The target is a cyanovirin-N domain-containing protein from Aspergillaceae.

Target sequence: MPFEPFHHSCQDITIDQSGTLHCRAMKHDGCLQDASLDLTRYIGNTNGYLVWKGRHFSRSAERLRFDQEDPYNRAVLSATLTTEGGDKRDSEINLAENIGNNNGQLYFRGWNR

Starting binder sequence: NDEIERIEFEIEYLEERLEYYQQEIDYYQREKERFRQSGDSDDEEESYYLNYKNFKYRNAYRGTQKFLRKRRAELREERRRRRRQ

Predicted starting complex, target first:
Amino acid sequence: MPFEPFHHSCQDITIDQSGTLHCRAMKHDGCLQDASLDLTRYIGNTNGYLVWKGRHFSRSAERLRFDQEDPYNRAVLSATLTTEGGDKRDSEINLAENIGNNNGQLYFRGWNR
Amino acid sequence: NDEIERIEFEIEYLEERLEYYQQEIDYYQREKERFRQSGDSDDEEESYYLNYKNFKYRNAYRGTQKFLRKRRAELREERRRRRRQ
């Protein structure tokens, strides 16, 4: 079954400053339910860049924000990160790459190895 | 000037996308109504499919509206910057 990114079937998508994604996610019966996913389990900060295959990005991040860019199929997490040198860098990551919705529950799809 | 033109072209594209999404929303709303009235209205897979498609295009519409507002704000800022020269 092809992967569908979560933002196609979720409403009211927000990110809190702890790094948890929140939304109302569509279930198979068409109803919405509250859903969340702790993104700190899957995203890290590598020298001021948001990266998959990392952890705990929020510990060195501020001004976390979320935006949809639907004509381009992007669901973008943005943050200001502290670099290894101590400077601040704005960085973005496209959640549509790996975050889905299964029957009203947000999940991380994993990645091929 | 070139930057302003690039932003203006993207805004026109986004406005055209909104029209497309509205057409899809209208289509799937009518299909949902037709399905509700049909002899097959208890087909759960078709019901989910129609609900999903309608929801997807409504989301795309709202997301594109938000993005369009962002680009319009960027256009205003670029025009302001150029006026100071």

All structures and outcomes here come from computation, so "better" and "worse" reflect predictions and not measured affinities.

The first step, Phe55→Glu in the binder's second helix, is predicted to impair binding severely. The original ring packs against the target's Ser9, Cys10, Gln11, Met26 and Leu32, whereas the glutamate variant cannot be placed on the target with confidence. A charged carboxylate is probably a poor substitute on this partly nonpolar patch. The starting design remains the parent sequence.

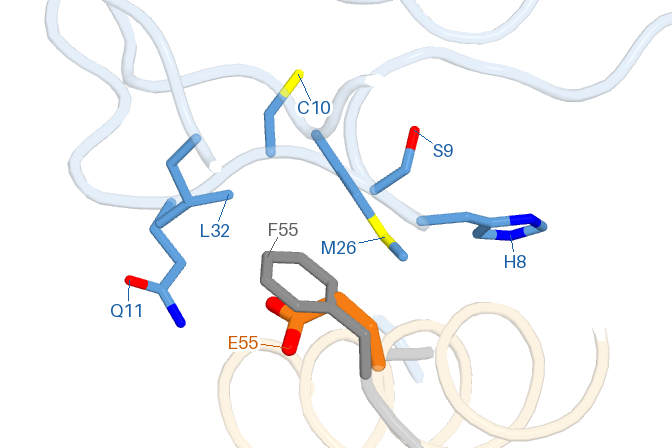
Phe55→Glu, overlaid on the earlier pose near target Ser9, Met26 and Leu32, with the old side chain gray, the new one orange and target residues blue. Only one of the repeated predictions is pictured each time, with dashes for its possible hydrogen bonds; the text follows the consensus of the predictions, so the two can differ.

At the next position along, Lys56→Ile underperforms in silico. The lysine lies against target His8, and with isoleucine the binding pose becomes uncertain. A stiff, branched side chain may be unable to stand in for a long, flexible, charged one, and the change is dropped.

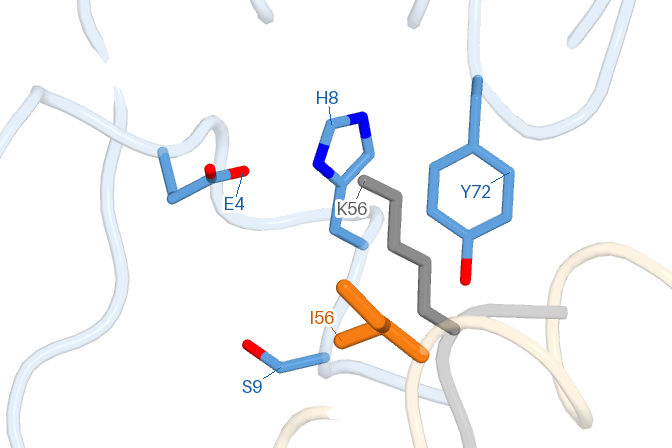
Lys56→Ile with target Glu4, His8, Ser9 and Tyr72.

Gly63→Ala, also in the second helix, is predicted to strengthen binding. Glycine only grazes the target's Gln68 and Asp70, while alanine packs against both. The added methyl group likely fills a small gap, and alanine also favors a helix more than glycine does. This variant becomes the parent sequence.

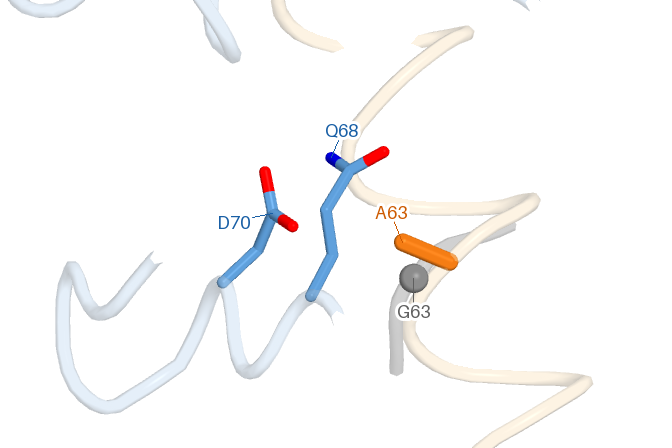
Gly63→Ala with target Gln68 and Asp70.

For Lys56→Gly, the predicted effect is negative. Without a side chain, this binder position keeps only a glancing contact with target His8. Lost packing and a more flexible helix could both contribute, and lysine stays.

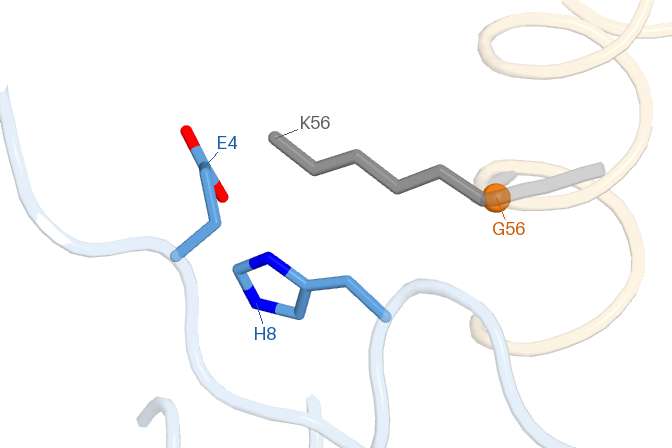
Lys56→Gly with target Glu4 and His8.

Phe55→Val underperforms by a wide margin in silico. Valine still reaches the target's Ser9 and Met26 but gives up Cys10, Gln11 and Leu32. Binder Asn51 now packs on target Met26, and binder Lys56 forms a backbone-to-backbone hydrogen bond with target His8, yet these gains do not compensate. Being nonpolar is apparently not enough without the ring's breadth, so phenylalanine is retained.

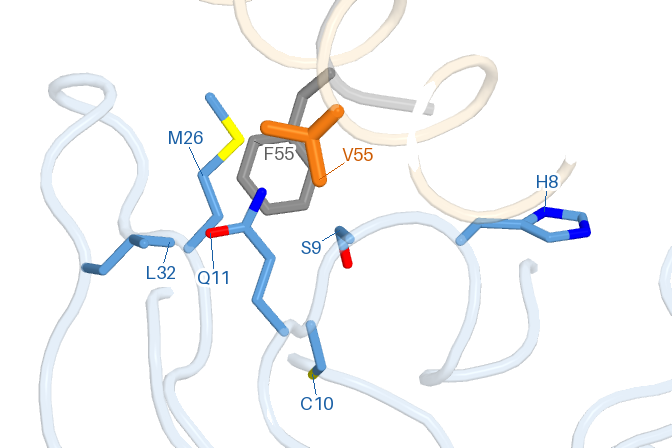
Phe55→Val with target Ser9, Cys10, Gln11, Met26 and Leu32.

The combination Gln22→Arg/Asn51→Leu/Tyr52→Phe is predicted to improve binding. Binder position 22, in the first helix, has no lasting target contact with either residue. In the second helix, Leu51 brushes target Met26 as asparagine did, and also Asp29 and Gly30. Phe52 trades the tyrosine's hydrogen bond to target Glu4 for packing on Glu4, His8 and Met26, while keeping Ser9. Broader packing is a plausible explanation, but no single change can be credited. All three enter the parent sequence.

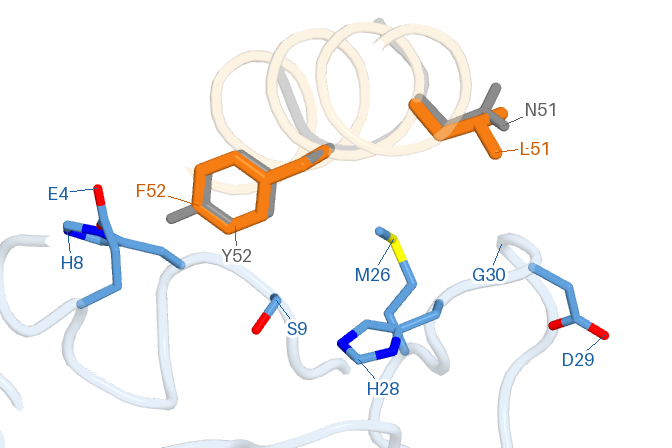
Tyr52→Phe and Asn51→Leu with target Glu4, His8, Ser9, Met26, Asp29 and Gly30.

Farther along the second helix, Phe67→Leu outperforms the parent sequence in silico. Phenylalanine packs on the target's Glu69 and Tyr72, and leucine keeps only Glu69. The contacts alone do not explain the gain, though a smaller side chain may settle more easily here. Leu67 is carried forward.

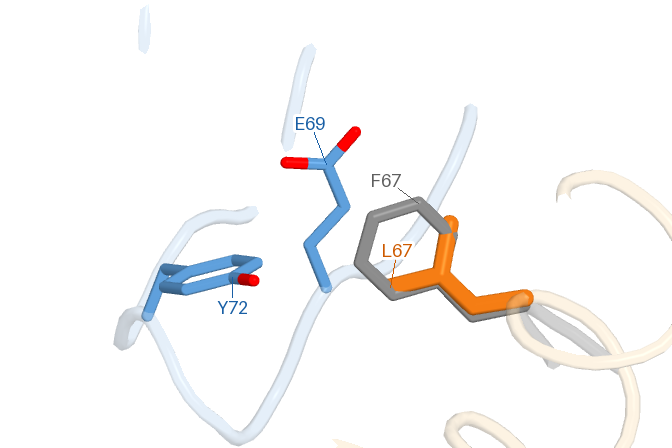
Phe67→Leu with target Glu69 and Tyr72.

Tyr48→Phe leaves predicted binding essentially unchanged. Either ring, projecting from the second helix, rests against target Met26 and His28, which suggests that the hydroxyl adds little. The parent sequence keeps tyrosine.

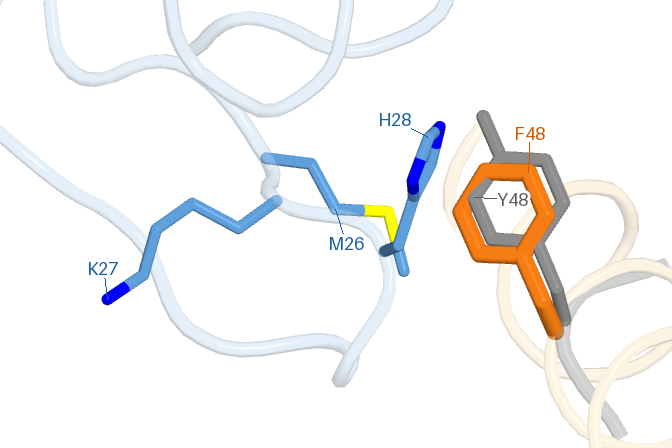
Tyr48→Phe with target Met26, Lys27 and His28.

In the binder's first helix, Leu14→Lys is predicted to weaken binding greatly. Leucine packs on target Pro71, whereas lysine merely skims Glu69. The neighbors shift too: binder Glu10 loses its hydrogen bond to target Tyr72, binder Tyr13 leaves that same ring, and binder Arg17 leaves target Pro71. The binder's Tyr21, Lys56 and Tyr57 meet Tyr72 instead. Replacing proline's nonpolar partner with a charged one seems to rearrange this end of the interface, and the change is discarded.

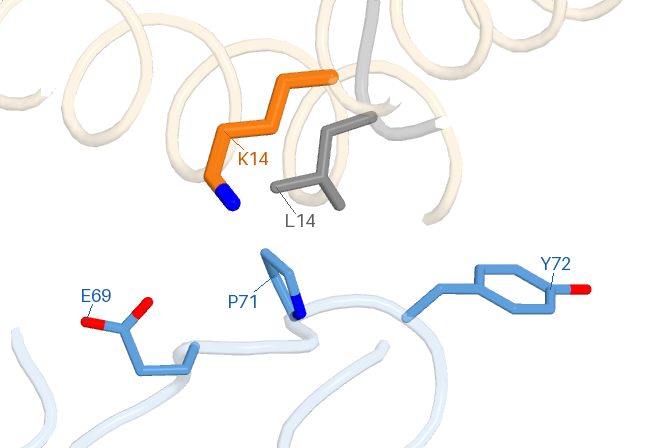
Leu14→Lys with target Glu69, Pro71 and Tyr72.

With Ser41→Asp/Ala63→Tyr/Leu67→Phe, the predicted effect is strongly negative. Position 41, in a binder loop, stays clear of the target. Tyr63 adds target Asp70 to alanine's current contact with Gln68, and Phe67 contacts target Tyr72 in place of Glu69. Binder Phe55 gains target His8, while binder Arg17 loses target Pro71. Tyrosine may crowd a spot suited to alanine, but this step also reverses the favorable change at 67, so the blame cannot be assigned. None of the changes is kept.

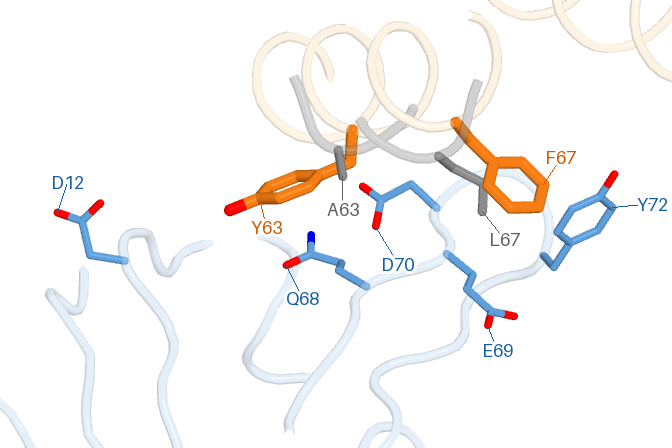
Ala63→Tyr and Leu67→Phe with target Gln68, Glu69, Asp70 and Tyr72.

Ala60→Ile, in the second helix, is predicted to impair binding. Alanine sits against target Asp70, and isoleucine reaches His8 as well. Binder Lys56 picks up target Glu4, but binder Phe52 loses target His8 and binder Leu67 loses target Glu69. The extra bulk appears to make its own contact at the expense of others, so alanine remains.

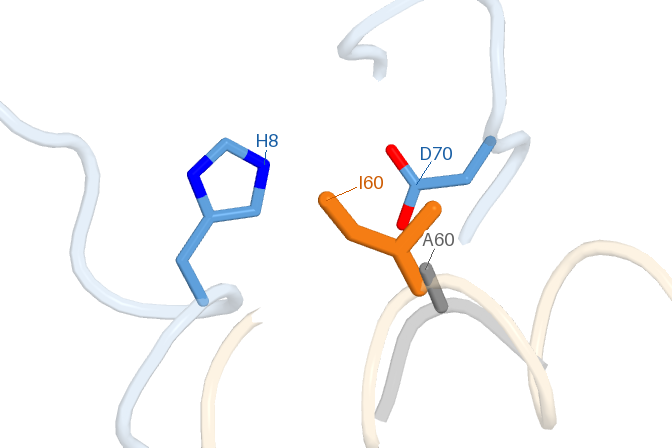
Ala60→Ile with target His8 and Asp70.

Arg17→Tyr performs about as well as the parent sequence in silico. From the first helix, both side chains pack on target Pro71, so arginine's charge seems unnecessary for that contact. The change is not adopted.

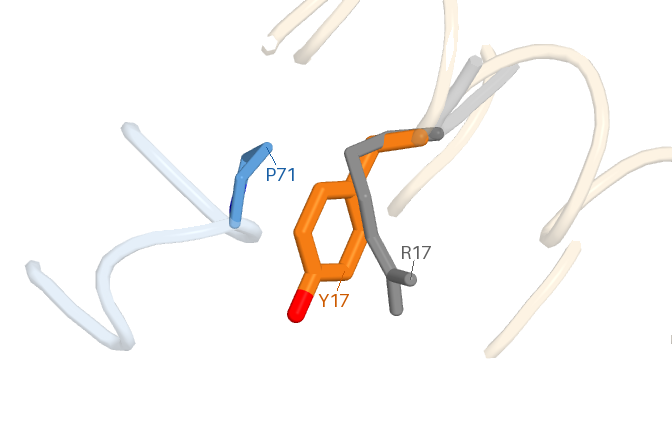
Arg17→Tyr with target Pro71.

The step Ala60→Leu underperforms in silico. Like isoleucine, leucine adds target His8 to the Asp70 contact, while binder Leu67 loses target Glu69. Two differently branched side chains giving the same result point to size as the likely problem. Ala60 stays.

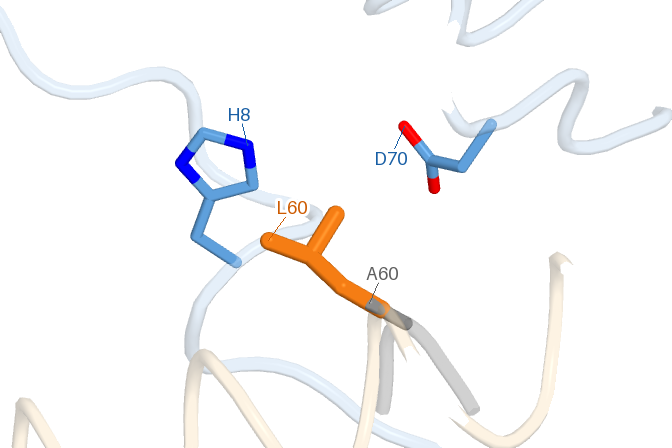
Ala60→Leu with target His8 and Asp70.

Tyr13→Lys/Phe55→Tyr/Lys56→Asn is predicted to weaken binding sharply. In the parent sequence, binder Tyr13 packs on target Tyr72, binder Phe55 covers the patch around target Met26, and binder Lys56 meets target His8. The variant has no reliable pose, so its contacts cannot be read or the loss traced to one change. The set is discarded.

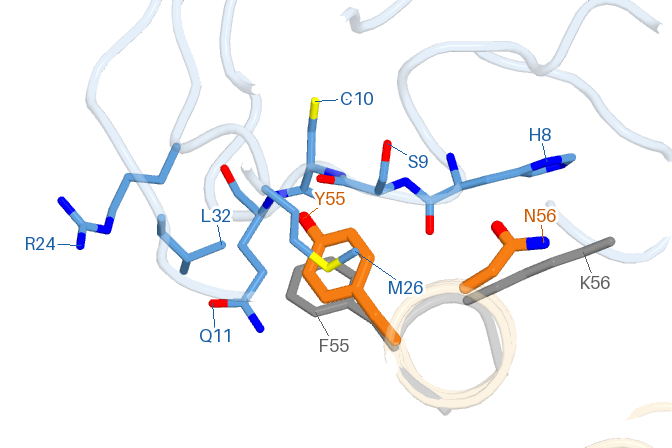
Phe55→Tyr and Lys56→Asn, overlaid on the earlier pose near target His8, Ser9, Gln11, Met26 and Leu32.

On its own, Lys56→Asn has a large negative predicted effect. Asparagine still packs on target His8, and binder Ala63 gains target Pro71. However, the first helix loses its hold: binder Glu10 and Tyr13 part from target Tyr72, and binder Leu14 from target Pro71. Touching His8 is evidently insufficient. Since isoleucine and glycine also fare worse, lysine's length or charge may help set the overall pose, and it is retained. This change could by itself account for the previous step's result, which leaves Lys13 and Tyr55 unjudged.

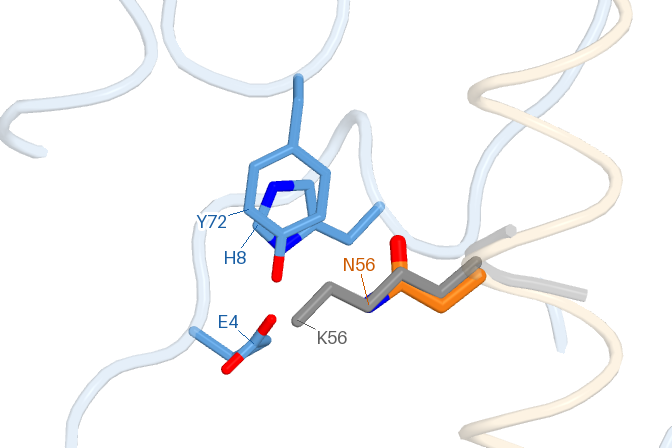
Lys56→Asn with target Glu4, His8 and Tyr72.

Leu51→Ile makes no appreciable difference to predicted binding. Isoleucine packs on target Met26, where leucine lightly touches Met26, Asp29 and Gly30. This binder position seems to accept either shape, and the parent sequence keeps leucine.

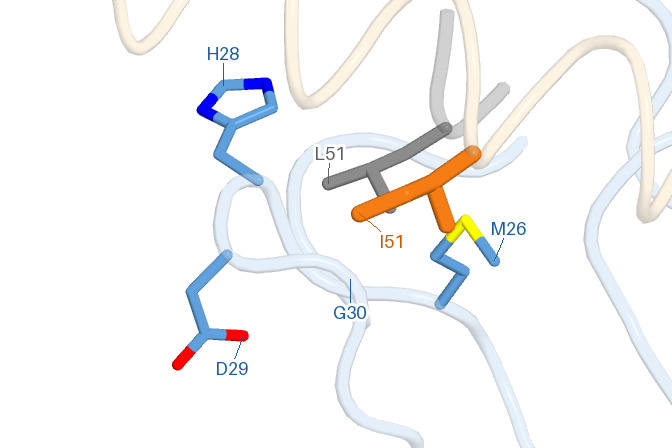
Leu51→Ile with target Met26, His28, Asp29 and Gly30.

Phe55→Gln is predicted to impair binding. Glutamine packs on the target's Ser9, Gln11 and Met26 and hydrogen-bonds to Gln11, but misses Cys10 and Leu32. Binder Lys56 and Asn59 gain hydrogen bonds to the backbone of target His8, while binder Leu14 loses target Pro71. The new polar contacts apparently cannot replace the ring's broad nonpolar surface, so Phe55 stays.

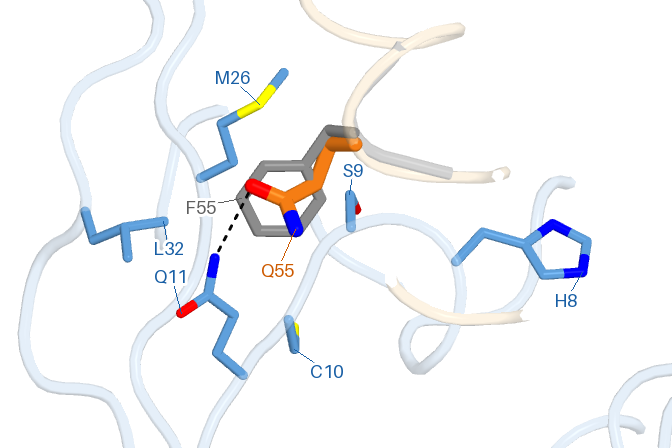
Phe55→Gln with target Ser9, Cys10, Gln11, Met26 and Leu32.

For Asp2→Ala/Ser47→Ala/Tyr48→Phe, the predicted effect is neutral. Binder positions 2 and 47, in the first and second helices, make no stable target contact before or after. Phe48 keeps target His28, though here it loses Met26. The result agrees with the earlier tolerance of phenylalanine at 48, and the parent sequence is unchanged.

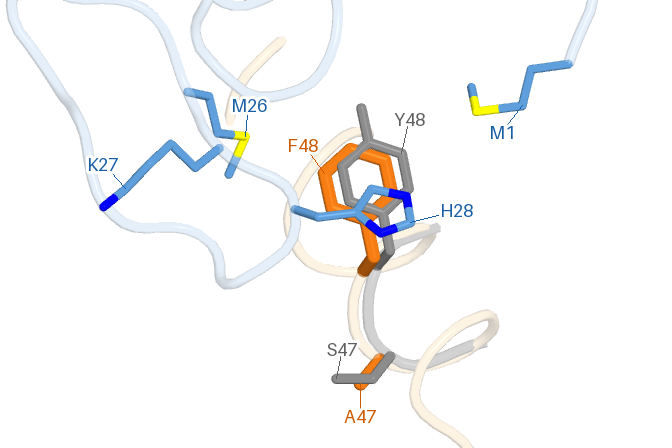
Tyr48→Phe and Ser47→Ala with target Met26, Lys27 and His28.

The best design carries Gln22→Arg/Asn51→Leu/Tyr52→Phe/Gly63→Ala/Phe67→Leu. It far outperforms the starting design in silico, and its interface is predicted with confidence.

Final binder sequence: NDEIERIEFEIEYLEERLEYYRQEIDYYQREKERFRQSGDSDDEEESYYLLFKNFKYRNAYRATQKLLRKRRAELREERRRRRRQ

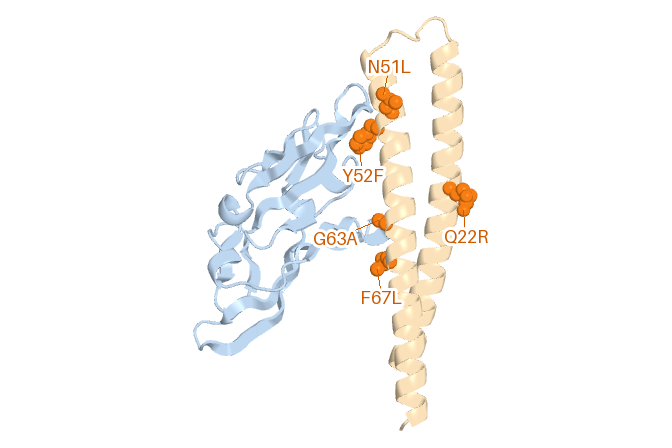
The final complex, with the target pale blue, the binder pale orange and side chains that differ from the start as orange spheres.

Against this target, the predictions favor a binder that holds two regions at once. Around the target's His8, Ser9, Met26 and Leu32, they favor the broad ring of binder Phe55 over glutamate, valine or glutamine, and the long, charged Lys56 over isoleucine, glycine or asparagine. Binder position 48 accepts tyrosine or phenylalanine, and 51 accepts leucine or isoleucine. Binder Phe52 packs nearby, though its benefit is not isolated, and binder Asn59, never varied, hydrogen-bonds to the backbone of target His7 and Cys10.

From the target's Gln68 to Tyr72, the predictions favor close packing with modest bulk on the binder's second helix: alanine at 60 and 63, and leucine over phenylalanine at 67. Target Pro71 is best met by nonpolar Leu14, supported by the binder's Tyr21, Thr64 and either arginine or tyrosine at 17, while binder Glu10 and Tyr13 engage target Tyr72. The predictions argue against lysine at 14, larger side chains at 60, and replacing Phe55 or Lys56, even when the substitute brings new contacts.